# Antibody Fv edits against ribosomal protein bS6

## Target and binding site

The target is bS6, a protein of the small ribosomal subunit, from Candidatus Coatesbacteria.

Target sequence: MRDYETTVVLSPELEADRLEAKLDGLRQLFGEGVEIKDQGVQKLAYPINHHTQARYLMVFHKNEPERIADIEAKLRLDESVIRFLTCRGE

The binding site combines a face of β-strands with a neighboring loop, and the binder is an antibody Fv, numbered sequentially along each chain.

Starting Fv: VH: EVKLEESGGGLVQPGGSMKLSCAASGFTFSEYSMNWVRQSPEKGLEWVAEILDPSDNSAIYYAESVKERFTILRDDSKSSVYLQMNSLRAEDTGIYYCSRLDPVDEGLYFMLMGVWGAGTTVTVSS VL: DIQMTQSPTSLSASVGETVTITCRTSENIFGYLTWYQQKQGKSPQVLVYNVYSLEDGVPSRFSGSGSGTQYSLKINSLQPEDFGTYYCQHSKEPPLTFGGGTKLEIK

Computed backbone of the complex, before any changes:
């Protein structure tokens, strides 16, 4: 088990009920003990696919290193996830 | 060969004006955003101004220290970016670089200052 | 504006040593951090982008780390060609501020 921080950048067009469902799905994906801090919709310094805004989530999780590739593969398939970046906590 | 070449620097008195030019070659200039960054011994590197490519409506941003005194312009037909500097102060002294913003489409999408010119020196003598 | 605080401002080290340069930010920049290397008399060059991604041609003795408001650049087994000045920069939002720089001198 290692500590990780994953930044997840979501489409800004998610409505409140779809957002809560997305957060629940992310909790299941990242596993037990995950903490998700919703940083809200923020302006992008540079547009991505003509979006000028996106929702930023900071995801703090503990996982075996072997699971990171699987987690990221599932994030890539998620149409509402624009970008992500995983950094190992110390 | 991708190349950026700054010109127009020199000696100027406080309160004076100066226009810097940056000529680009070796790439499709209109597809890229451009920056000016300056450097002095006292402050190191300091971002000055940015003009986005036309697909982002050529949006313009300035550092607070130069806002309303400096104007960034681009001329895509000449593959050039300019910096008009007015009401110059001693603290504006430094080497002025133009740079091209290179998009990075991995991890978190963002722009790098991946191509830099050699710089042109501006001296505001008091 | 997001303020970038680099430390140390200068550093003397011997060839073969390991050094670490830090960059602290006044607010969360979400990993929008780039390290530049500038050798004497040259323009800056990208060294590490996206916190830990090495630009092409950068030796693996360089590594970046960090998140949120604190980031580091580590140089293992320092070589003579590594001396110069190092800058961090964020690209979270304009203004794209730089750190104050770290001058690395070889003893």
């Amino acid at each position: 088990m290692r500590d990780y921080e994953t930044t997840v950048v979501l489409s800004p067009e998610l409505e409140a009920d779809r957002l809560e469902a997305k957060l629940d799905g992310l909790r299941q994906l990242f596993g037990e003990g995950v903490e998700i801090k919703d940083q809200g919709v923020q302006k992008l310094a540079y547009p991505i696919n003509h979006h000028t805004q996106a929702r930023y989530l900071m995801v703090f999780h503990k996982n075996e290193p072997e699971r990171i590739a699987d987690i990221e593969a599932k994030l890539r398939l998620d149409e509402s996830v624009i970008r992500f970046l995983t950094c190992r906590g110390e | 060969e991708v190349k950026l070449e700054e010109s127009g620097g020199g000696l100027v008195q406080p309160g004076g004006s100066m226009k810097l030019s940056c000529a680009a070659s070796g790439f499709t200039f209109s597809e890229y955003s451009m920056n000016w960054v300056r450097q002095s011994p006292e402050k190191g590197l300091e971002w000055v101004a940015e003009i986005l490519d036309p697909s982002d409506n050529s949006a313009i941003y300035y550092a607070e220290s130069v806002k309303e005194r400096f104007t960034i312009l681009r001329d895509d037909s000449k593959s050039s970016v300019y910096l008009q500097m007015n009401s110059l102060r001693a603290e504006d002294t430094g080497i002025y670089y133009c740079s091209r913003l290179d998009p990075v489409d991995e991890g978190l999408y963002f722009m790098l200052m991946g191509v830099w010119g050699a710089g042109t020196t501006v001296t505001v003598s008091s | 504006d997001i303020q970038m605080t680099q430390s140390p401002t200068s550093l003397s080290a011997s060839v073969g040593e390991t050094v670490t340069i830090t960059c602290r930010t006044s607010e969360n920049i979400f990993g929008y951090l780039t390290w530049y290397q500038q050798k004497q008399g040259k323009s800056p060059q990208v060294l590490v982008y996206n916190v830990y991604s090495l630009e092409d041609g950068v030796p693996s003795r360089f590594s970046g780390s960090g998140s949120g408001t604190q980031y580091s650049l580590k140089i293992n087994s320092l070589q003579p060609e590594d001396f110069g000045t190092y800058y961090c920069q964020h690209s979270k939002e304009p203004p794209l501020t730089f750190g104050g720089g770290t001058k690395l001198e070889i003893k």

Initially, the light-chain CDR-L1 loop lies over target strand residues T7, Q39, Q42, Y56 and M58. The heavy-chain CDR-H3 loop reaches target R83 to L85, and both chains meet the target loop spanning A45 to I48. None of these binders has been made or assayed, so every structure and outcome is computed.

## CDR-H3 and CDR-L1

The first mutant combines heavy-chain M111→Y with light-chain F30→H, and predicted affinity decreases. In the starting design, M111 rests against target Y46, while F30 covers target T7, Q39, Q42, Y56 and M58. The mutant yields no reliable bound structure, so neither edit can be singled out. The starting design remains the current lead.

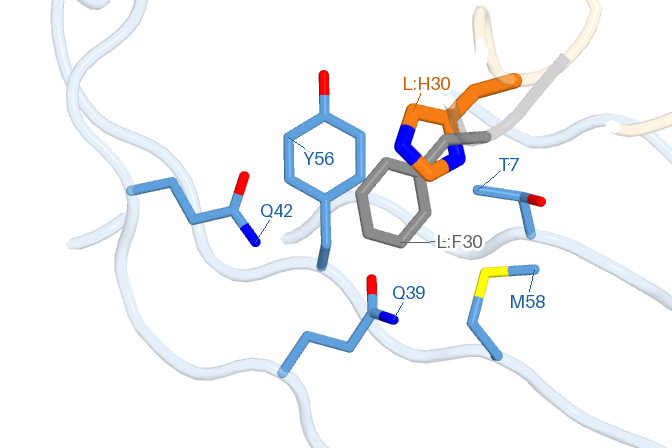
Light-chain F30→H near target T7, Q39, Q42, Y56 and M58, with the old side chain gray, the new one orange and target residues blue. Only one of the repeated predictions is pictured each time, with dashes for its possible hydrogen bonds; the text goes by what most predictions agree on, which may be fewer bonds.

Pairing heavy-chain F110→I with light-chain G31→R increases predicted affinity. F110 only grazes target Y46, and I110 makes no lasting contact. G31 offers the target nothing, whereas R31 forms a salt bridge with target E5 and lies against C87. It replaces light-chain S67 as the partner of E5, and a positive charge plausibly suits that carboxylate better than a hydroxyl does. Both edits pass into the current lead.

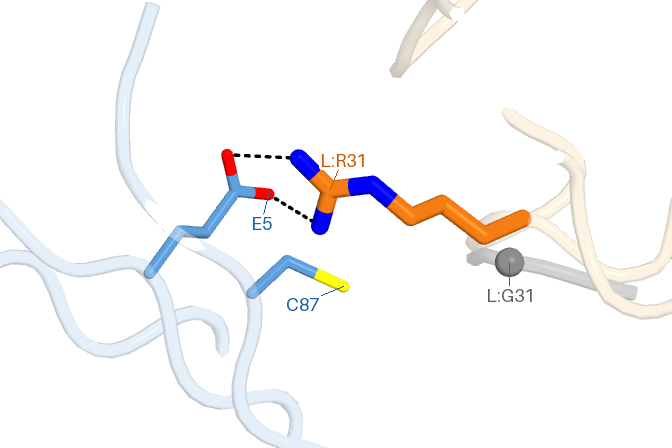
Light-chain G31→R with target E5 and C87.

With heavy-chain Y109→L and light-chain R31→S, predicted affinity decreases sharply. The edits remove an aromatic ring that contacts target Y46, I48 and R83, along with the arginine that pairs with E5. Either loss could matter, but the mutant cannot be placed confidently on the target, and it is dropped.

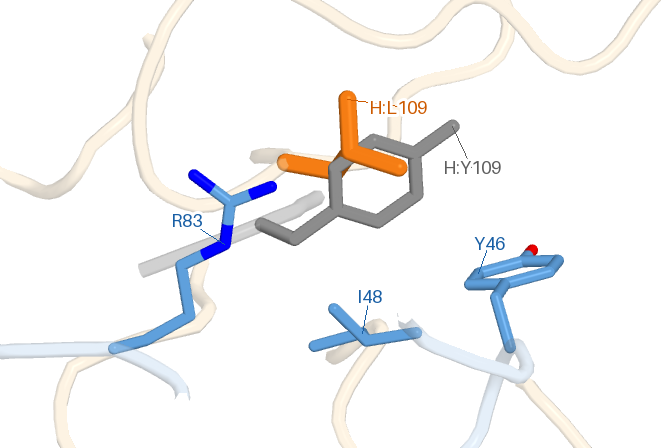
Heavy-chain Y109→L, overlaid on the earlier design's pose, with target Y46, I48 and R83.

## The light-chain loops

Light-chain P94→F, in CDR-L3, increases predicted affinity. The proline reaches only target A45, while phenylalanine extends to Y46 as well. The added nonpolar surface against this tyrosine probably outweighs the heavy-chain contacts lost at target P47 and R83. F94 joins the current lead.

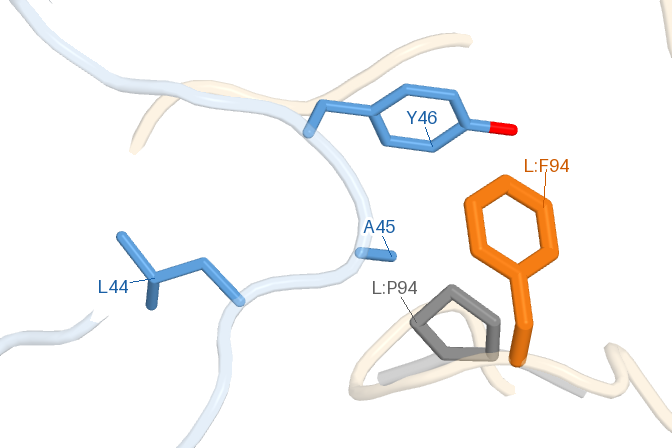
Light-chain P94→F with target L44, A45 and Y46.

Predicted affinity decreases with light-chain Y32→E. The tyrosine both hydrogen-bonds to target Y56 and packs against it, and glutamate preserves only the hydrogen bond. A polar partner alone therefore appears insufficient here, and Y32 stays.

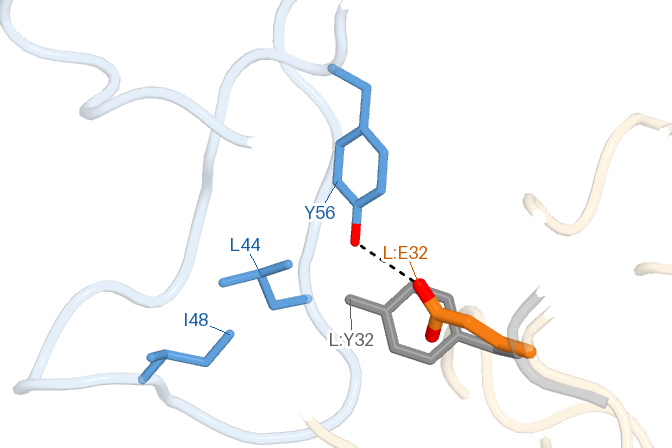
Light-chain Y32→E with target L44, I48 and Y56.

Light-chain Y52→K, in CDR-L2, leaves predicted affinity essentially unchanged. The tyrosine leans on target C87, whereas the lysine finds no stable partner, and heavy-chain Y109 also loses contact with target R83. Neither contact seems to contribute much in this setting. The current lead keeps Y52.

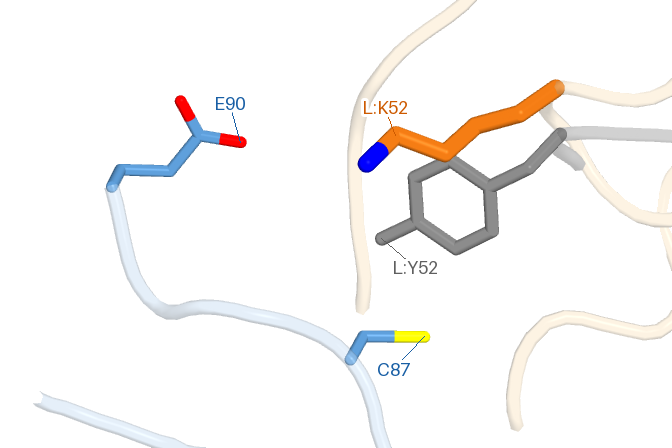
Light-chain Y52→K with target C87 and E90.

A mutant carrying light-chain Y32→S and F94→Y shows a large decrease in predicted affinity. Serine gives up both the hydrogen bond and the packing with target Y56. Y94 gains a hydrogen bond to the backbone of target A45 but no longer lies against Y46, which also loses its hydrogen bond to heavy-chain E50 and its contact with heavy-chain L52. Both target tyrosines are affected, so the cost cannot be assigned to one edit. Neither is kept.

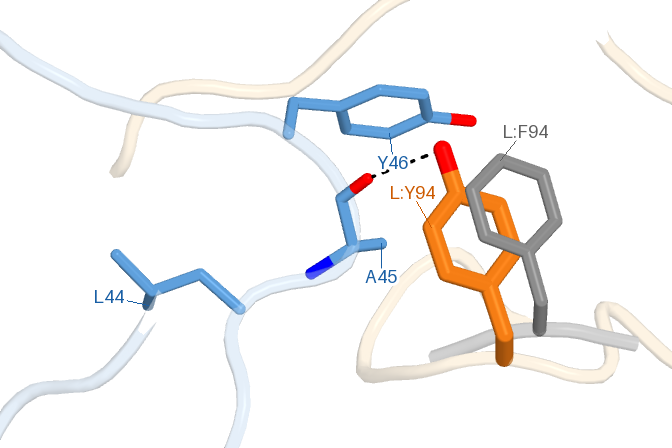
Light-chain F94→Y with target L44, A45 and Y46.

## Around target Y46

Heavy-chain I110→F restores the starting residue, and predicted affinity increases. Isoleucine stays clear of the target and phenylalanine merely brushes Y46, so the benefit may be indirect, through the shape of CDR-H3. Heavy-chain Y109 shifts its packing from target R83 to Y46, and light-chain N28 gains a hydrogen bond to target Q39. The result also suggests that light-chain G31→R drove the earlier paired gain. This mutant becomes the current lead.

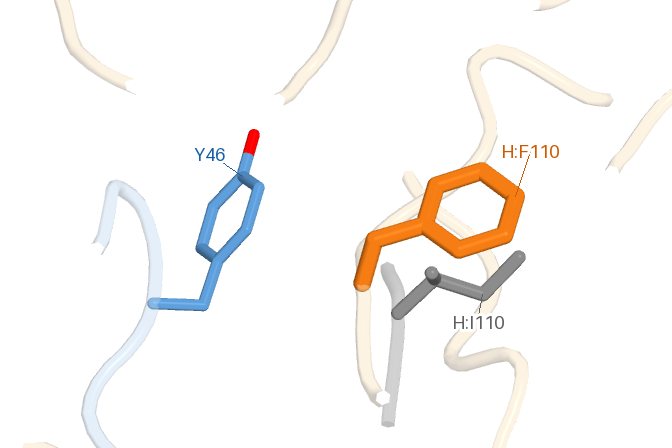
Heavy-chain I110→F with target Y46.

At the next position, heavy-chain M111→F decreases predicted affinity. Both side chains contact target Y46, but with phenylalanine, heavy-chain L101 meets Y46 while Y109 turns toward target R83. Hydrogen bonds from light-chain N28 to target Q39 and from the light-chain G66 backbone to target E90 disappear. Flexible methionine may fit this crowded spot better than a rigid ring, and it is retained.

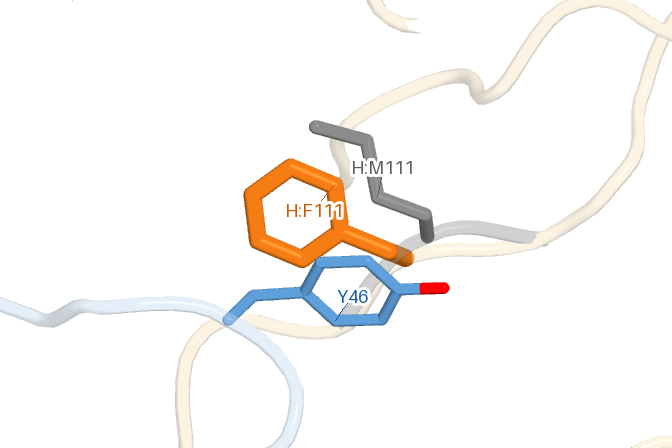
Heavy-chain M111→F with target Y46.

Light-chain L96→A produces a steep decrease in predicted affinity. Leucine has only marginal contact with target Y46, and alanine has none. That small difference hardly explains the result, but heavy-chain Y109 also leaves Y46, and light-chain N28 and Y52 lose target Q39 and C87, respectively. L96 probably supports the surrounding loops, and it stays.

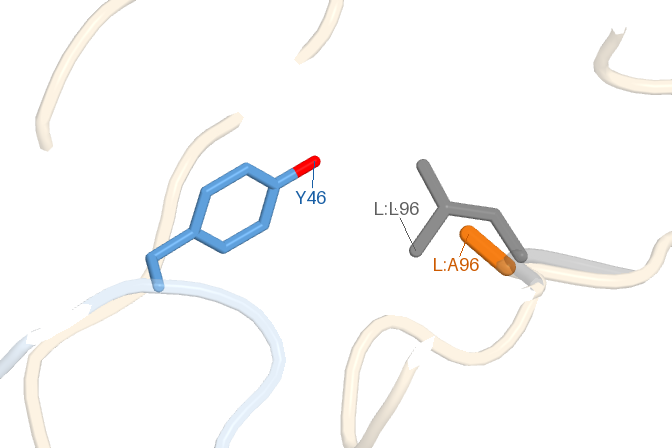
Light-chain L96→A with target Y46.

For light-chain S91→A, predicted affinity decreases. Serine and alanine both sit at the fringe of target A45 and Y46, so their direct contacts offer no explanation. Elsewhere, light-chain N28 loses its hydrogen bond to target Q39 and heavy-chain Y109 regains R83. The edit is not carried forward.

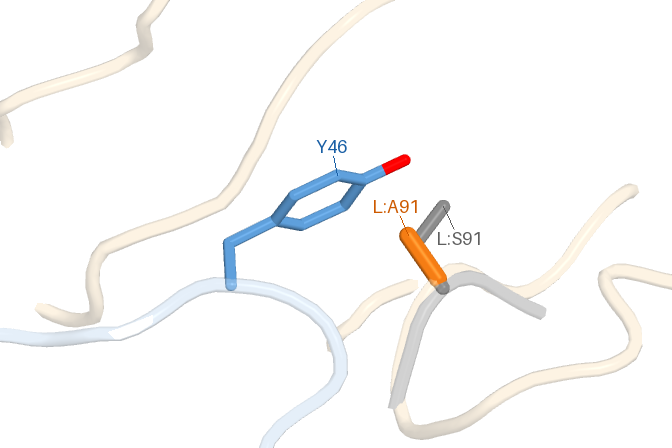
Light-chain S91→A with target Y46.

Together, heavy-chain Y109→Q and M111→F greatly decrease predicted affinity. Y109 packs against target Y46 and I48, whereas glutamine holds on to neither. F111 still meets Y46, but the salt bridge between heavy-chain D105 and target R83 is lost, as are the light-chain hydrogen bonds to target Q39 and E90. The current lead is unchanged.

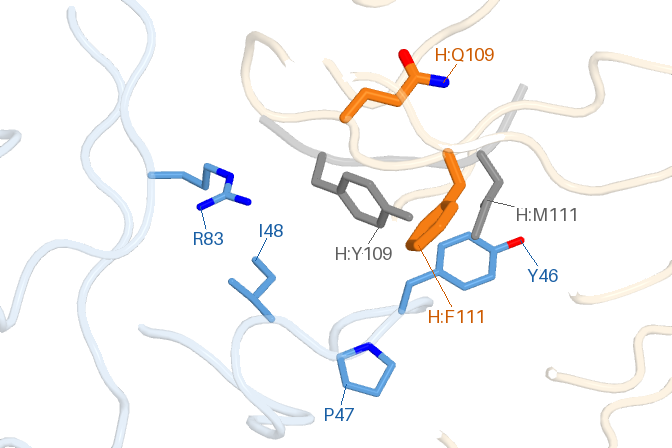
Heavy-chain Y109→Q and M111→F with target Y46, P47, I48 and R83.

Heavy-chain Y109→Q on its own also gives a large decrease in predicted affinity. The packing against target Y46 and I48 again vanishes, together with the hydrogen bonds to Q39 and E90, so this edit needs no help from F111 to be costly. A broad ring seems suited to this nonpolar patch in a way that a polar amide is not, which also fits the earlier mutant containing L109. Y109 stays.

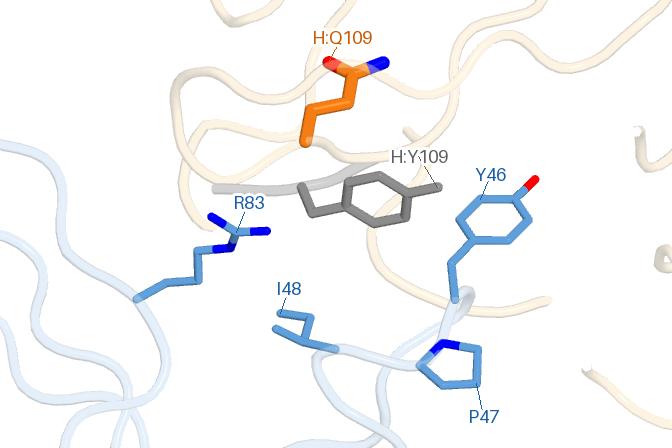
Heavy-chain Y109→Q with target Y46, P47, I48 and R83.

## The strand face and the adjoining loop

Heavy-chain E50→Q combined with light-chain F30→W markedly decreases predicted affinity. Q50 keeps the hydrogen bond and packing that glutamate makes with target Y46. W30 retains target Q39, Y56 and M58, adds T7 and L57, and hydrogen-bonds to Q42. However, heavy-chain L108 loses target F84, and the light-chain hydrogen bonds to Q39 and E90 break. The bulkier ring may displace its neighbors, or the lost charge may matter, and this mutant cannot distinguish the two. Both edits are discarded.

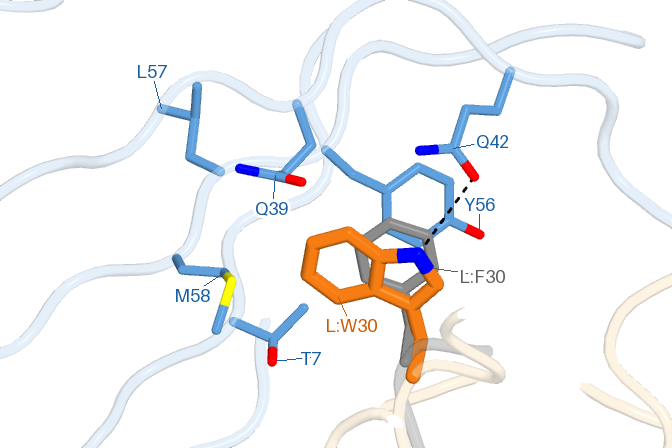
Light-chain F30→W with target T7, Q39, Q42, Y56, L57 and M58.

Predicted affinity decreases strongly with light-chain F30→L. Leucine still meets target Q39, Q42 and Y56 but falls short of M58. Packing is also lost between light-chain K92 and target Q42, and between heavy-chain L108 and target F84. Phenylalanine appears to match this surface in size and shape, a reading consistent with the histidine and tryptophan mutants, although each of those carries a second edit. F30 is retained.

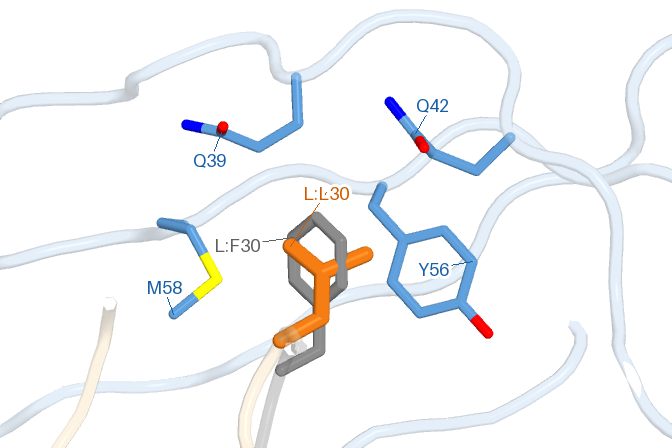
Light-chain F30→L with target Q39, Q42, Y56 and M58.

The mutant with heavy-chain M111→F and L112→Y undergoes a large decrease in predicted affinity. Position 111 stays against target Y46, and neither residue at 112 engages the target. Heavy-chain Y109 leaves Y46, and target R83 trades its salt bridge with heavy-chain D105 for contacts with light-chain Y32. Since M111→F alone costs less, the added ring at 112 may further distort CDR-H3. Neither edit is adopted.

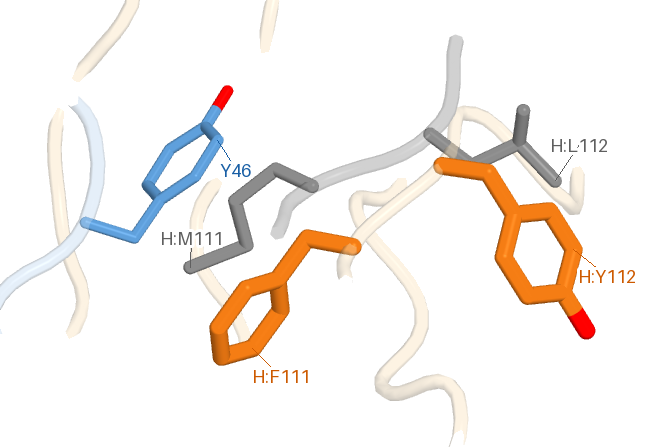
Heavy-chain M111→F and L112→Y with target Y46.

When heavy-chain Y109→Q is paired with light-chain E93→S, predicted affinity decreases steeply. Q109 once more abandons target Y46 and I48. E93 only skims target K43 and A45, and serine does much the same while also brushing L44. Y109→Q alone causes a large decrease, so little can be learned about position 93, and the current lead stands.

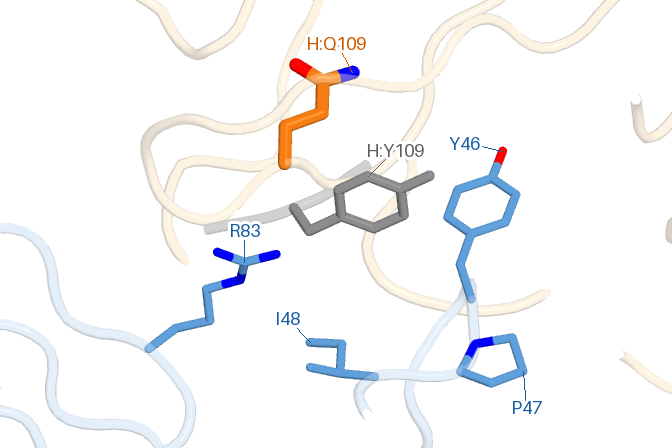
Heavy-chain Y109→Q with target Y46, P47, I48 and R83.

Light-chain S91→A and E93→S together cause a large decrease in predicted affinity. The original residues lie at the margin of target K43, A45 and Y46, and the mutant has no dependable bound structure to compare. The decrease exceeds that of S91→A alone, hinting that E93 helps, perhaps through attraction to target K43. The pair is not kept.

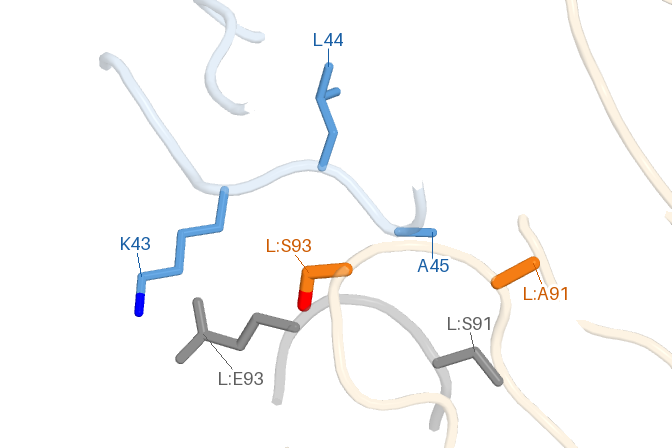
Light-chain E93→S and S91→A with target K43, L44 and A45.

## Requirements of the bS6 site

The best design differs from the start by light-chain G31→R and P94→F, with heavy-chain F110 restored. Its predicted affinity is much higher than that of the starting Fv, although confidence in the modelled interface is only moderate.

Final Fv: VH: EVKLEESGGGLVQPGGSMKLSCAASGFTFSEYSMNWVRQSPEKGLEWVAEILDPSDNSAIYYAESVKERFTILRDDSKSSVYLQMNSLRAEDTGIYYCSRLDPVDEGLYFMLMGVWGAGTTVTVSS VL: DIQMTQSPTSLSASVGETVTITCRTSENIFRYLTWYQQKQGKSPQVLVYNVYSLEDGVPSRFSGSGSGTQYSLKINSLQPEDFGTYYCQHSKEFPLTFGGGTKLEIK

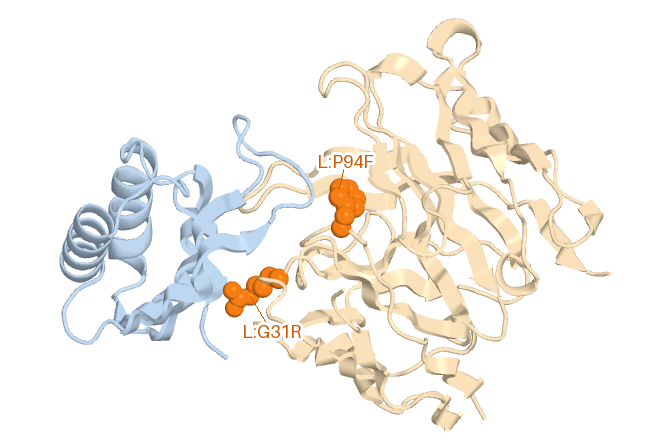
The final complex, with the target pale blue, the binder pale orange and the side chains that differ from the start as orange spheres.

On the target loop, the predictions favor enclosing Y46 with nonpolar and aromatic side chains: tyrosine at heavy-chain 109, which also covers target I48, methionine at heavy-chain 111 and phenylalanine at light-chain 94. Heavy-chain E50 supplies a hydrogen bond to Y46. Heavy-chain F110 and light-chain L96 and S91 are preferred despite their slight contact, possibly because they position the loops.

On the strand face, the predictions favor phenylalanine at light-chain 30, spanning target Q39, Q42, Y56 and M58, and tyrosine at light-chain 32, which gives Y56 both a ring and a hydrogen bond. Complementary charges complete the modelled interface, with light-chain R31 opposite target E5 and heavy-chain D105 opposite target R83, next to the packing of heavy-chain L108. Light-chain position 52 tolerates lysine.

The predictions disfavor replacing the rings at light-chain 30 and 32 or heavy-chain 109 with smaller or more polar groups, putting a ring at heavy-chain 111, and trimming the residues that border target Y46.